The target is 3'-phosphoadenosine 5'-phosphosulfate sulfotransferase (PAPS reductase)/FAD synthetase from Actinomycetes.

Target sequence: MTTTSLKATDTGPALRLLSLGAGVQSTTVLLLACEGEIARFDVALFADTGWEPRVVYTNLDRLASHAERKGIPVRRVSAGNIRADALDPRHRFVSMPLHTLNPDGSRGLARRQCTSEYKIIPLKKAARELLGYPHPRRVPRGVFAEQAIGISIDEFHRAKDSGLRFLRNFFPLLELGFDRARCVDFLAERGFGETVKSACVGCPFHGNAGWRWVRDNDPQGWAEAVEFDRAIRHGYPHATTHGQELRGQYFLHRSCLPLDEVDLDAPTKSRSKKHLRLITSDSADVAADSVEEDGDPDGCSPWSCRSGTPTTSERAA

Starting minibinder sequence: MSKKERKRRIRFIERFLEMIRERYRKMRKAGKQFGGAKNPKESDEIFKKQLKEIRNILERRYL

Computed backbone of the complex, before any changes:
Amino acid sequence: MTTTSLKATDTGPALRLLSLGAGVQSTTVLLLACEGEIARFDVALFADTGWEPRVVYTNLDRLASHAERKGIPVRRVSAGNIRADALDPRHRFVSMPLHTLNPDGSRGLARRQCTSEYKIIPLKKAARELLGYPHPRRVPRGVFAEQAIGISIDEFHRAKDSGLRFLRNFFPLLELGFDRARCVDFLAERGFGETVKSACVGCPFHGNAGWRWVRDNDPQGWAEAVEFDRAIRHGYPHATTHGQELRGQYFLHRSCLPLDEVDLDAPTKSRSKKHLRLITSDSADVAADSVEEDGDPDGCSPWSCRSGTPTTSERAA
Amino acid sequence: MSKKERKRRIRFIERFLEMIRERYRKMRKAGKQFGGAKNPKESDEIFKKQLKEIRNILERRYL
Repeated sequence: MTTTSLKATDTGPALRLLSLGAGVQSTTVLLLACEGEIARFDVALFADTGWEPRVVYTNLDRLASHAERKGIPVRRVSAGNIRADALDPRHRFVSMPLHTLNPDGSRGLARRQCTSEYKIIPLKKAARELLGYPHPRRVPRGVFAEQAIGISIDEFHRAKDSGLRFLRNFFPLLELGFDRARCVDFLAERGFGETVKSACVGCPFHGNAGWRWVRDNDPQGWAEAVEFDRAIRHGYPHATTHGQELRGQYFLHRSCLPLDEVDLDAPTKSRSKKHLRLITSDSADVAADSVEEDGDPDGCSPWSCRSGTPTTSERAA
Repeated sequence: MSKKERKRRIRFIERFLEMIRERYRKMRKAGKQFGGAKNPKESDEIFKKQLKEIRNILERRYL
């Protein structure tokens, strides 16, 4: 006889998964499970974009070894290489939220599709395979995996379900009341205090602090970003932004200047000076709090990834 | 699931949601807005919608 604490479907989840980005929050979740503070995962899945900072891969190796010793396997999954794919004219579209500058001087932000393509899709594929129902096999009704997503309580607004019948998101940090600061302290106490934000090397949401970090701490990644920025400048004939043909230029940096020409070391200017510049630019610059801050300060997390949200007036229109 | 256990889980969910409401009240006292809202009314509306989403997730998982 099976004792169950469950819903209408007869049994509990067939799998307990962690979506591991190897950033502060998801690493905290993994370590909590390793220590028995939350139920053990059957596997932690790292969705590899192919363009994470070098230190993230090094830290992941150490973290994975630790979790394996505690009985939690860590697996890497991939849908390809975000950097190489964006430069391949045969690729269906550019999924990165690149900054755009049109010939008339107007600015925009390409739709953020990178999380869907390089994180959600490979995680979904892996979940189906682990359940025993790889595409195109249909997952039977009542069969599902639970997937932990590392969202701290101060990011409550980002928590949402997967939208898939066979994959149910849950949020251990929310349930425990952990905020980001507690996650930072937790990691420091356990020798994982060097954990960095998990974001792609070339993430267009980097502010100047994020780009300085790449330049100063990942020189190979910086060189790759500068090369990528030059290579993507003019896009490809079928590149789109919000479903419209792009006739201008693409940039990694929000200033719409070549990345290696931006003075990342300039003293941060006041917000009043930034407001004056915003009078001459479109809503993309208005979406950022300051030139220094990242648009996605907690990093990229599947189903919970931040984007440059349009103003309320634009949404209402 | 027993009737007693279901009631226990409902109480857990309600305590969790009340903790979230309390954090929101503190946020609002500090003059901060939720979810990129431009004014307090929009902030309250976005928060209420998100709270319902989380309730649905918890109920699906625990009930």

All structures and binding outcomes here are computed predictions, with no measurements behind them.

## Variant 1: F16Y

The binder with F16Y is predicted to bind the target less avidly than the starting design, our initial template. In the binder's first helix, F16 rests against target L174 and E175, and tyrosine keeps both contacts. However, the binder repositions: its M19 and R23 reach target G177 and D179, while its I20 leaves target I153. The added hydroxyl may be hard to accommodate in the original arrangement. The template keeps F16.

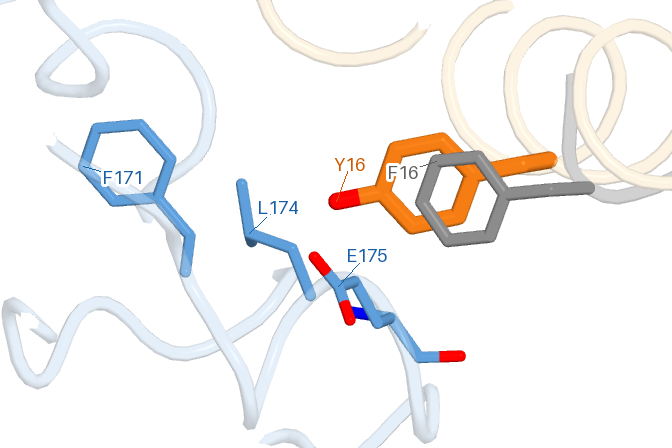
F16Y near target F171, L174 and E175, with the old side chain gray, the new one orange and target residues blue. Here and below, any dashes link polar atoms that lie close in one sampled model; the text follows the consensus of the predictions, so the two can differ.

## Variant 2: Y62D

Put simply, Y62D is expected to make this binder stick less tightly. Near the end of the second helix, Y62 lies against target E175 and hydrogen bonds to it. Aspartate does neither and only grazes target R168. The binder moves, gaining a salt bridge from its R9 to target E175 but losing some packing through its F16 and I20. A short acid is probably a poor partner for glutamate, and Y62 stays.

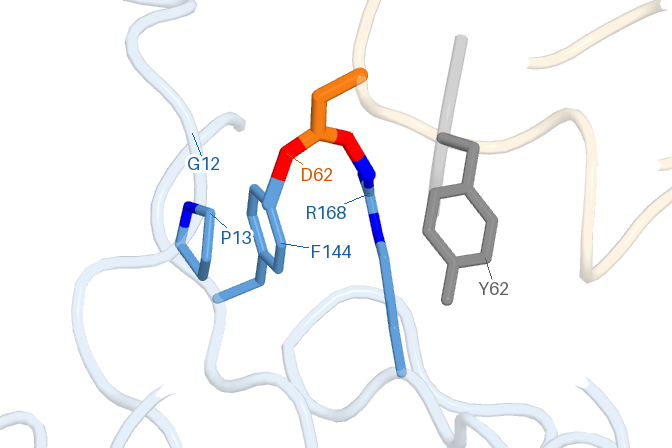
Y62D among target G12, P13, F144 and R168, with the old binder overlaid on the new pose.

## Variant 3: R23E and Y62M

The predicted consequence of R23E with Y62M is preserved binding. In the first helix, R23 touches target I153, whereas E23 finds no lasting partner. M62 still leans on target E175 but loses tyrosine's hydrogen bond. As the binder resettles, its F16, I20 and Q50 lose some packing, while its R60 bonds to the backbone of target N169 and its R61 lies against target E175. Gains may offset losses. Neither swap is adopted here.

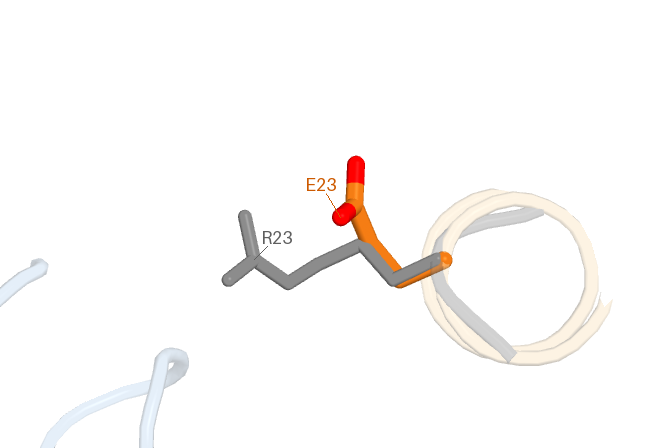
R23E, with the old binder overlaid on the new pose and no target residue near enough to draw.

## Variant 4: Q50L

The binder with Q50L is predicted to bind far less avidly than the template. From the second helix, Q50 hydrogen bonds to the backbone of target F156 and A159 and nestles against F156 and H157. With leucine, the binder cannot be placed reliably, so there are no new contacts to interpret. Leucine's side chain cannot form hydrogen bonds, which suggests that nonpolar bulk alone is insufficient here. Q50 stays.

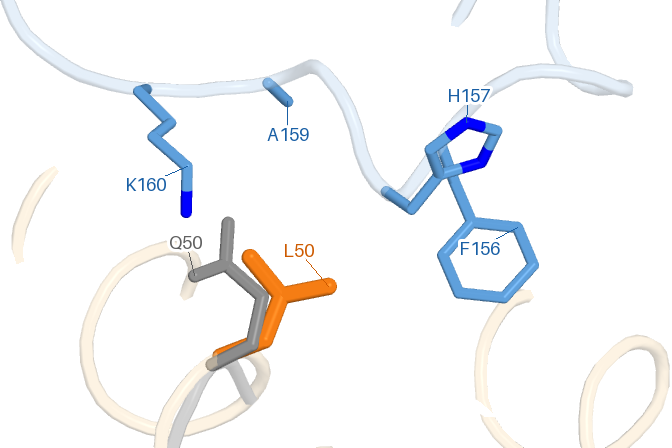
Q50L beside target F156, H157, A159 and K160, with the old binder overlaid on the new pose.

## Variant 5: I57H

Put simply, I57H is expected to make this binder stick much less tightly. I57, in the second helix, fits against target K160, D161 and F171, but the histidine variant has no dependable docked arrangement. A branched hydrocarbon plausibly suits the phenylalanine ring and the lysine's carbon chain better than a flat, polar imidazole does. The template keeps I57.

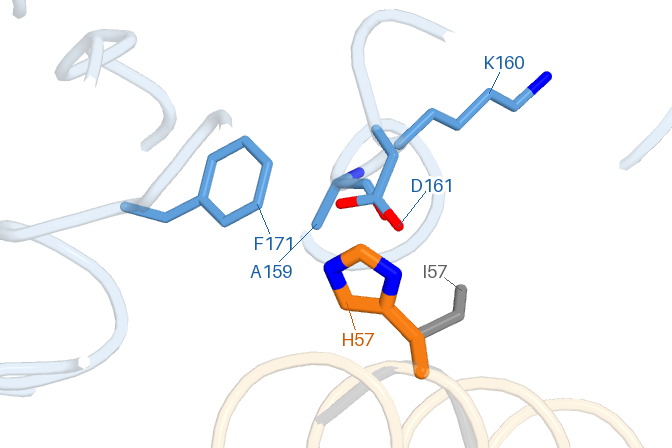
I57H beside target A159, K160, D161 and F171, with the old binder overlaid on the new pose.

## Variant 6: Q50D

The computed consequence of Q50D is greatly weakened binding. Again the binder's placement is uncertain. Aspartate is polar, but it is shorter than glutamine and cannot donate a hydrogen bond from its charged side chain. Together with Q50L, this suggests that the target backbone at F156 and A159 calls for an amide with enough reach. The swap is discarded.

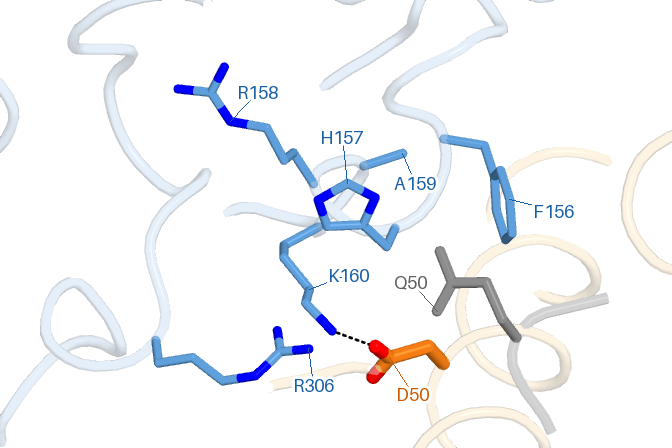
Q50D with target F156, H157, R158, A159, K160 and R306.

## Variant 7: G35P

The binder with G35P is predicted to bind more avidly than the template. G35 lies in the loop between the binder's helices and has no persistent target contact, while proline rests against target H157. The binder also adjusts its position, so that its R9 bonds to the backbone of target K7, its F12 meets target L6 and its E53 meets target K160. Giving the histidine a side chain to lean on may explain the gain, although the distant contacts could contribute. G35P enters the template.

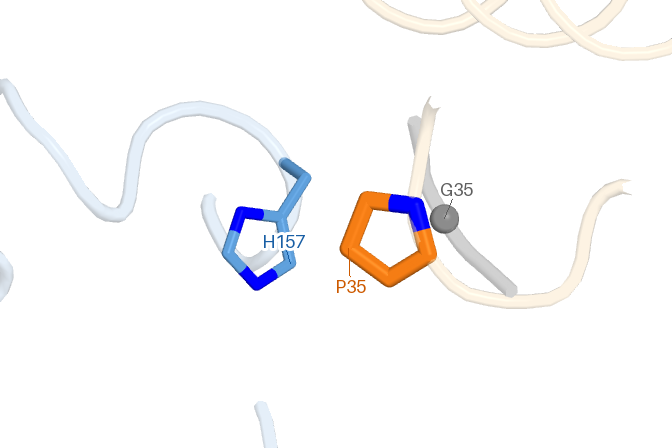
G35P next to target H157, with the old binder overlaid on the new pose.

## Variant 8: I46L

Put simply, I46L is expected to make this binder stick more tightly. Neither isoleucine nor leucine at this second-helix position consistently touches the target, so the contacts do not explain the result. Leucine generally favors helices more than isoleucine does, making an effect on the binder's own fold one possibility. The template now carries G35P and I46L.

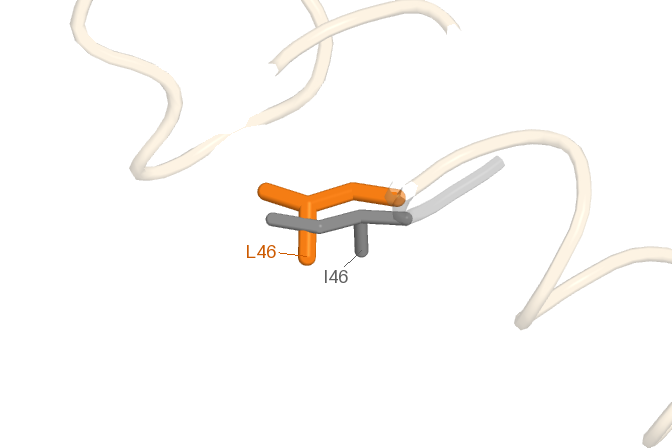
I46L, with no target residue close enough to show.

## Variant 9: E53R

The predicted consequence of E53R is preserved binding. In the second helix, E53 lies along target K160 and hydrogen bonds to the backbone of target D161. Arginine keeps only the K160 contact, and binder I20 parts from target I153. Tolerance of this reversal suggests that neither the negative charge nor that hydrogen bond is decisive. E53 stays.

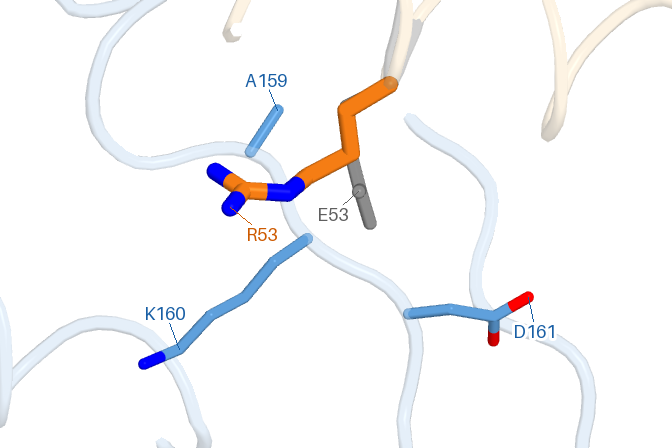
E53R near target A159, K160 and D161.

## Variant 10: R9K

The binder with R9K is expected to bind about as avidly as the template. Early in the first helix, R9 hydrogen bonds to the backbone of target K7 and A8. Lysine instead settles against target L6, and binder Y62 loses touch with target K7. These contacts near the start of the target chain appear exchangeable. The template retains R9.

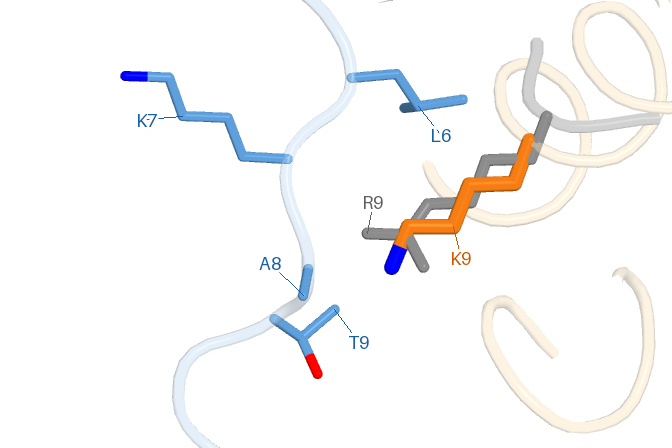
R9K alongside target L6, K7, A8 and T9.

## Variant 11: R8E

Put simply, R8E is predicted to leave this binder sticking much as before. R8, in the first helix, only brushes target S5 and L6, and glutamate has no regular partner. With so little contact to lose, this position seems indifferent to charge. The swap is not retained.

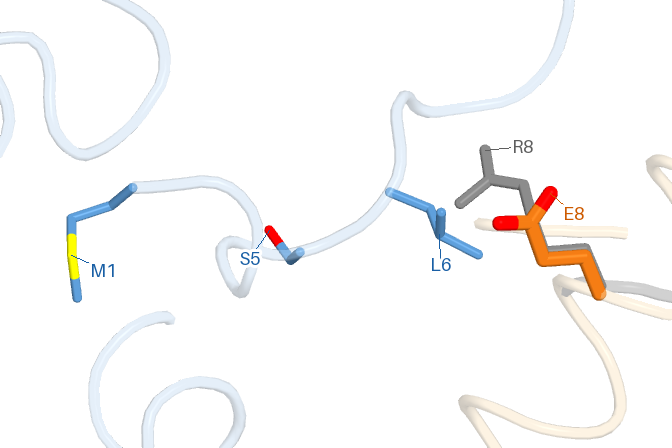
R8E near target M1, S5 and L6.

## Variant 12: F16I and R23E

The computed consequence of F16I with R23E is greatly strengthened binding. Both swaps lie in the first helix. F16 touches target L174 and E175, while the smaller I16 keeps only E175. R23 lies against target I153 and D154, whereas E23 meets I153 and F156. Elsewhere, binder I54 gains target A159 and binder M19 leaves target I153.

Smaller side chains may let the helices seat better around target F156 and A159, but neither swap can take the credit alone. Recall that R23E brings no predicted gain alongside Y62M on the starting template. Both F16I and R23E are carried forward.

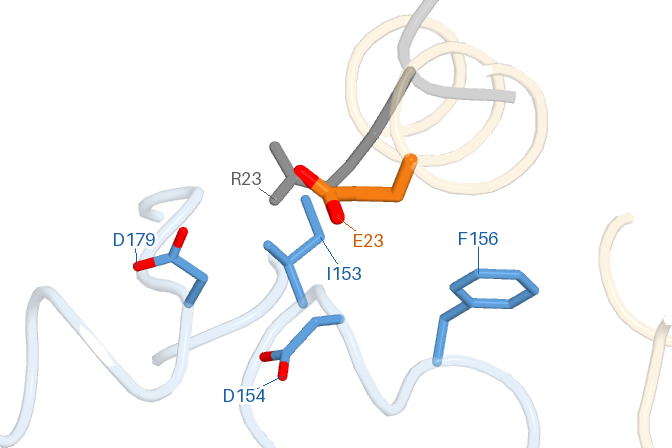
R23E among target I153, D154, F156 and D179.

## Variant 13: F12I and K32Y

The binder with F12I and K32Y is predicted to bind about as avidly as the template. In the first helix, isoleucine loses F12's faint contact with target E175. In the loop, K32 skims target S283, whereas tyrosine lies against target F156. Binder E23 and M27 gain target D154, and binder E53 forms a salt bridge with target K160, but binder E23 and Q50 lose packing against target F156. Contacts seem to be redistributed without net benefit, and the template stands.

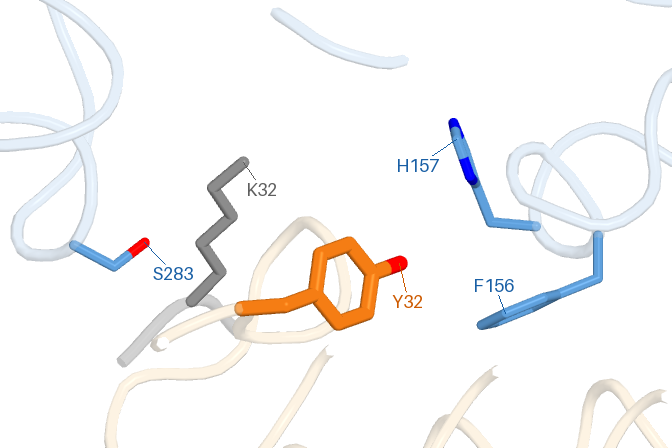
K32Y with target F156, H157 and S283.

## Variant 14: R60K

Put simply, R60K is expected to leave the binder sticking about as tightly as before. Late in the second helix, R60 forms a salt bridge with target D161 and lies against the similarly charged target R168. Lysine keeps the R168 contact without the bridge, while binder Q50 gains a hydrogen bond to target K160. The bridge therefore looks dispensable, or at least replaceable. R60 stays.

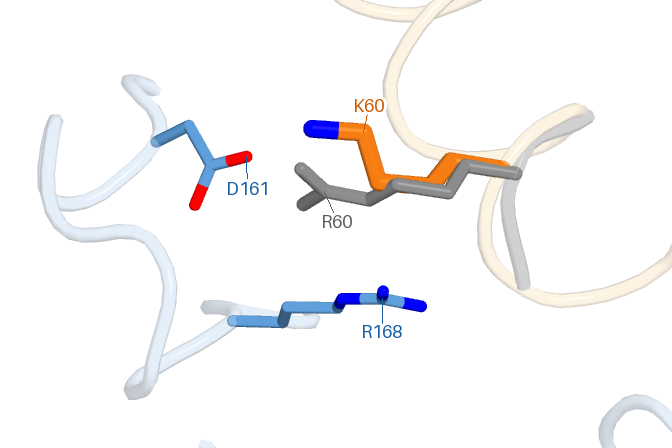
R60K beside target D161 and R168.

## Variant 15: R8F and F12M

The predicted consequence of R8F with F12M is preserved binding. In this template, neither arginine nor phenylalanine at position 8 engages the target, and methionine gives up F12's marginal contact with target E175. Nonpolar side chains presumably add little where they have no surface to cover. Neither first-helix swap is kept.

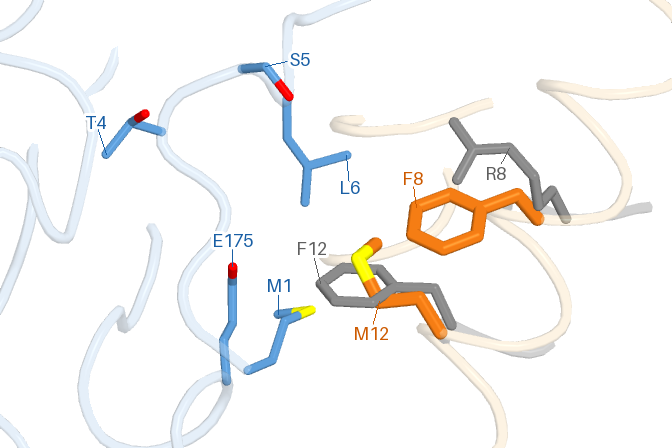
F12M and R8F near target M1, T4, S5, L6 and E175.

## Variant 16: F12K and P35K

The binder with F12K and P35K is expected to bind about as avidly as the template. K12 loses the glancing contact with target E175. In the loop, K35 rests against target H157 as proline does, although the binder's placement changes. This suggests that reaching the histidine matters more than proline's rigidity, with the caution that two swaps are involved. The template is unchanged.

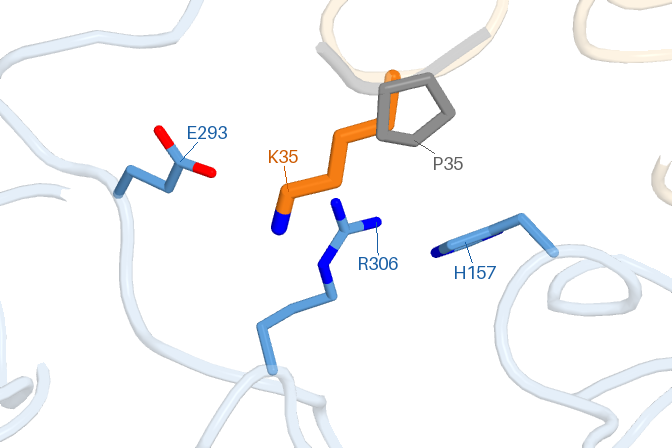
P35K with target H157, E293 and R306.

## Variant 17: E5D and F12L

Put simply, E5D with F12L is predicted to leave this binder sticking much as before. Neither acid at position 5, early in the first helix, holds on to the target, and leucine drops F12's slight contact with target E175. Both positions appear peripheral, and neither swap is adopted.

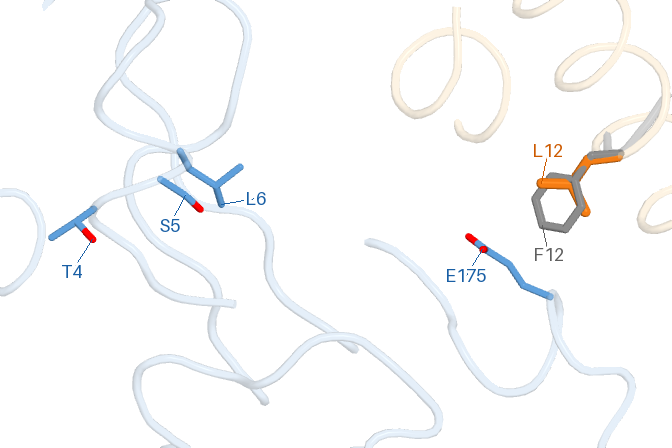
F12L near target T4, S5, L6 and E175.

## The final template and what the target favors

The best design overall is variant 12, which combines F16I, R23E, G35P and I46L and is predicted to bind far more avidly than the start.

Final sequence: MSKKERKRRIRFIERILEMIREEYRKMRKAGKQFPGAKNPKESDELFKKQLKEIRNILERRYL

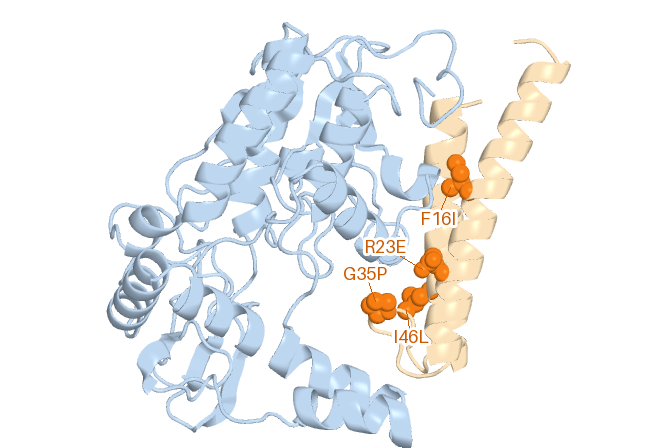
The final complex, with the target pale blue, the binder pale orange and side chains that differ from the start as orange spheres.

The predictions favor a binder that surrounds target F156 and H157. Binder I20, E23, Y24, M27, F34 and F47 gather around F156, mostly offering nonpolar or aromatic surface, while binder F34 and P35 cover H157. The clearest preferences lie in the second helix: glutamine at 50 to hydrogen bond to the target backbone, and nonpolar isoleucine at 57 against target F171. Further along, binder R61 forms salt bridges with target E146 and E175, though it is never varied. Position 62 suits tyrosine, or perhaps methionine, against target E175.

The predictions also favor I16 and E23 as a pair, leucine at 46, and a side chain at 35 that reaches target H157. Binder positions 5, 8, 9, 12, 32, 53 and 60 tolerate the swaps tried without improving. The choices to avoid are tyrosine at 16, aspartate at 62 and, above all, histidine at 57 and leucine or aspartate at 50.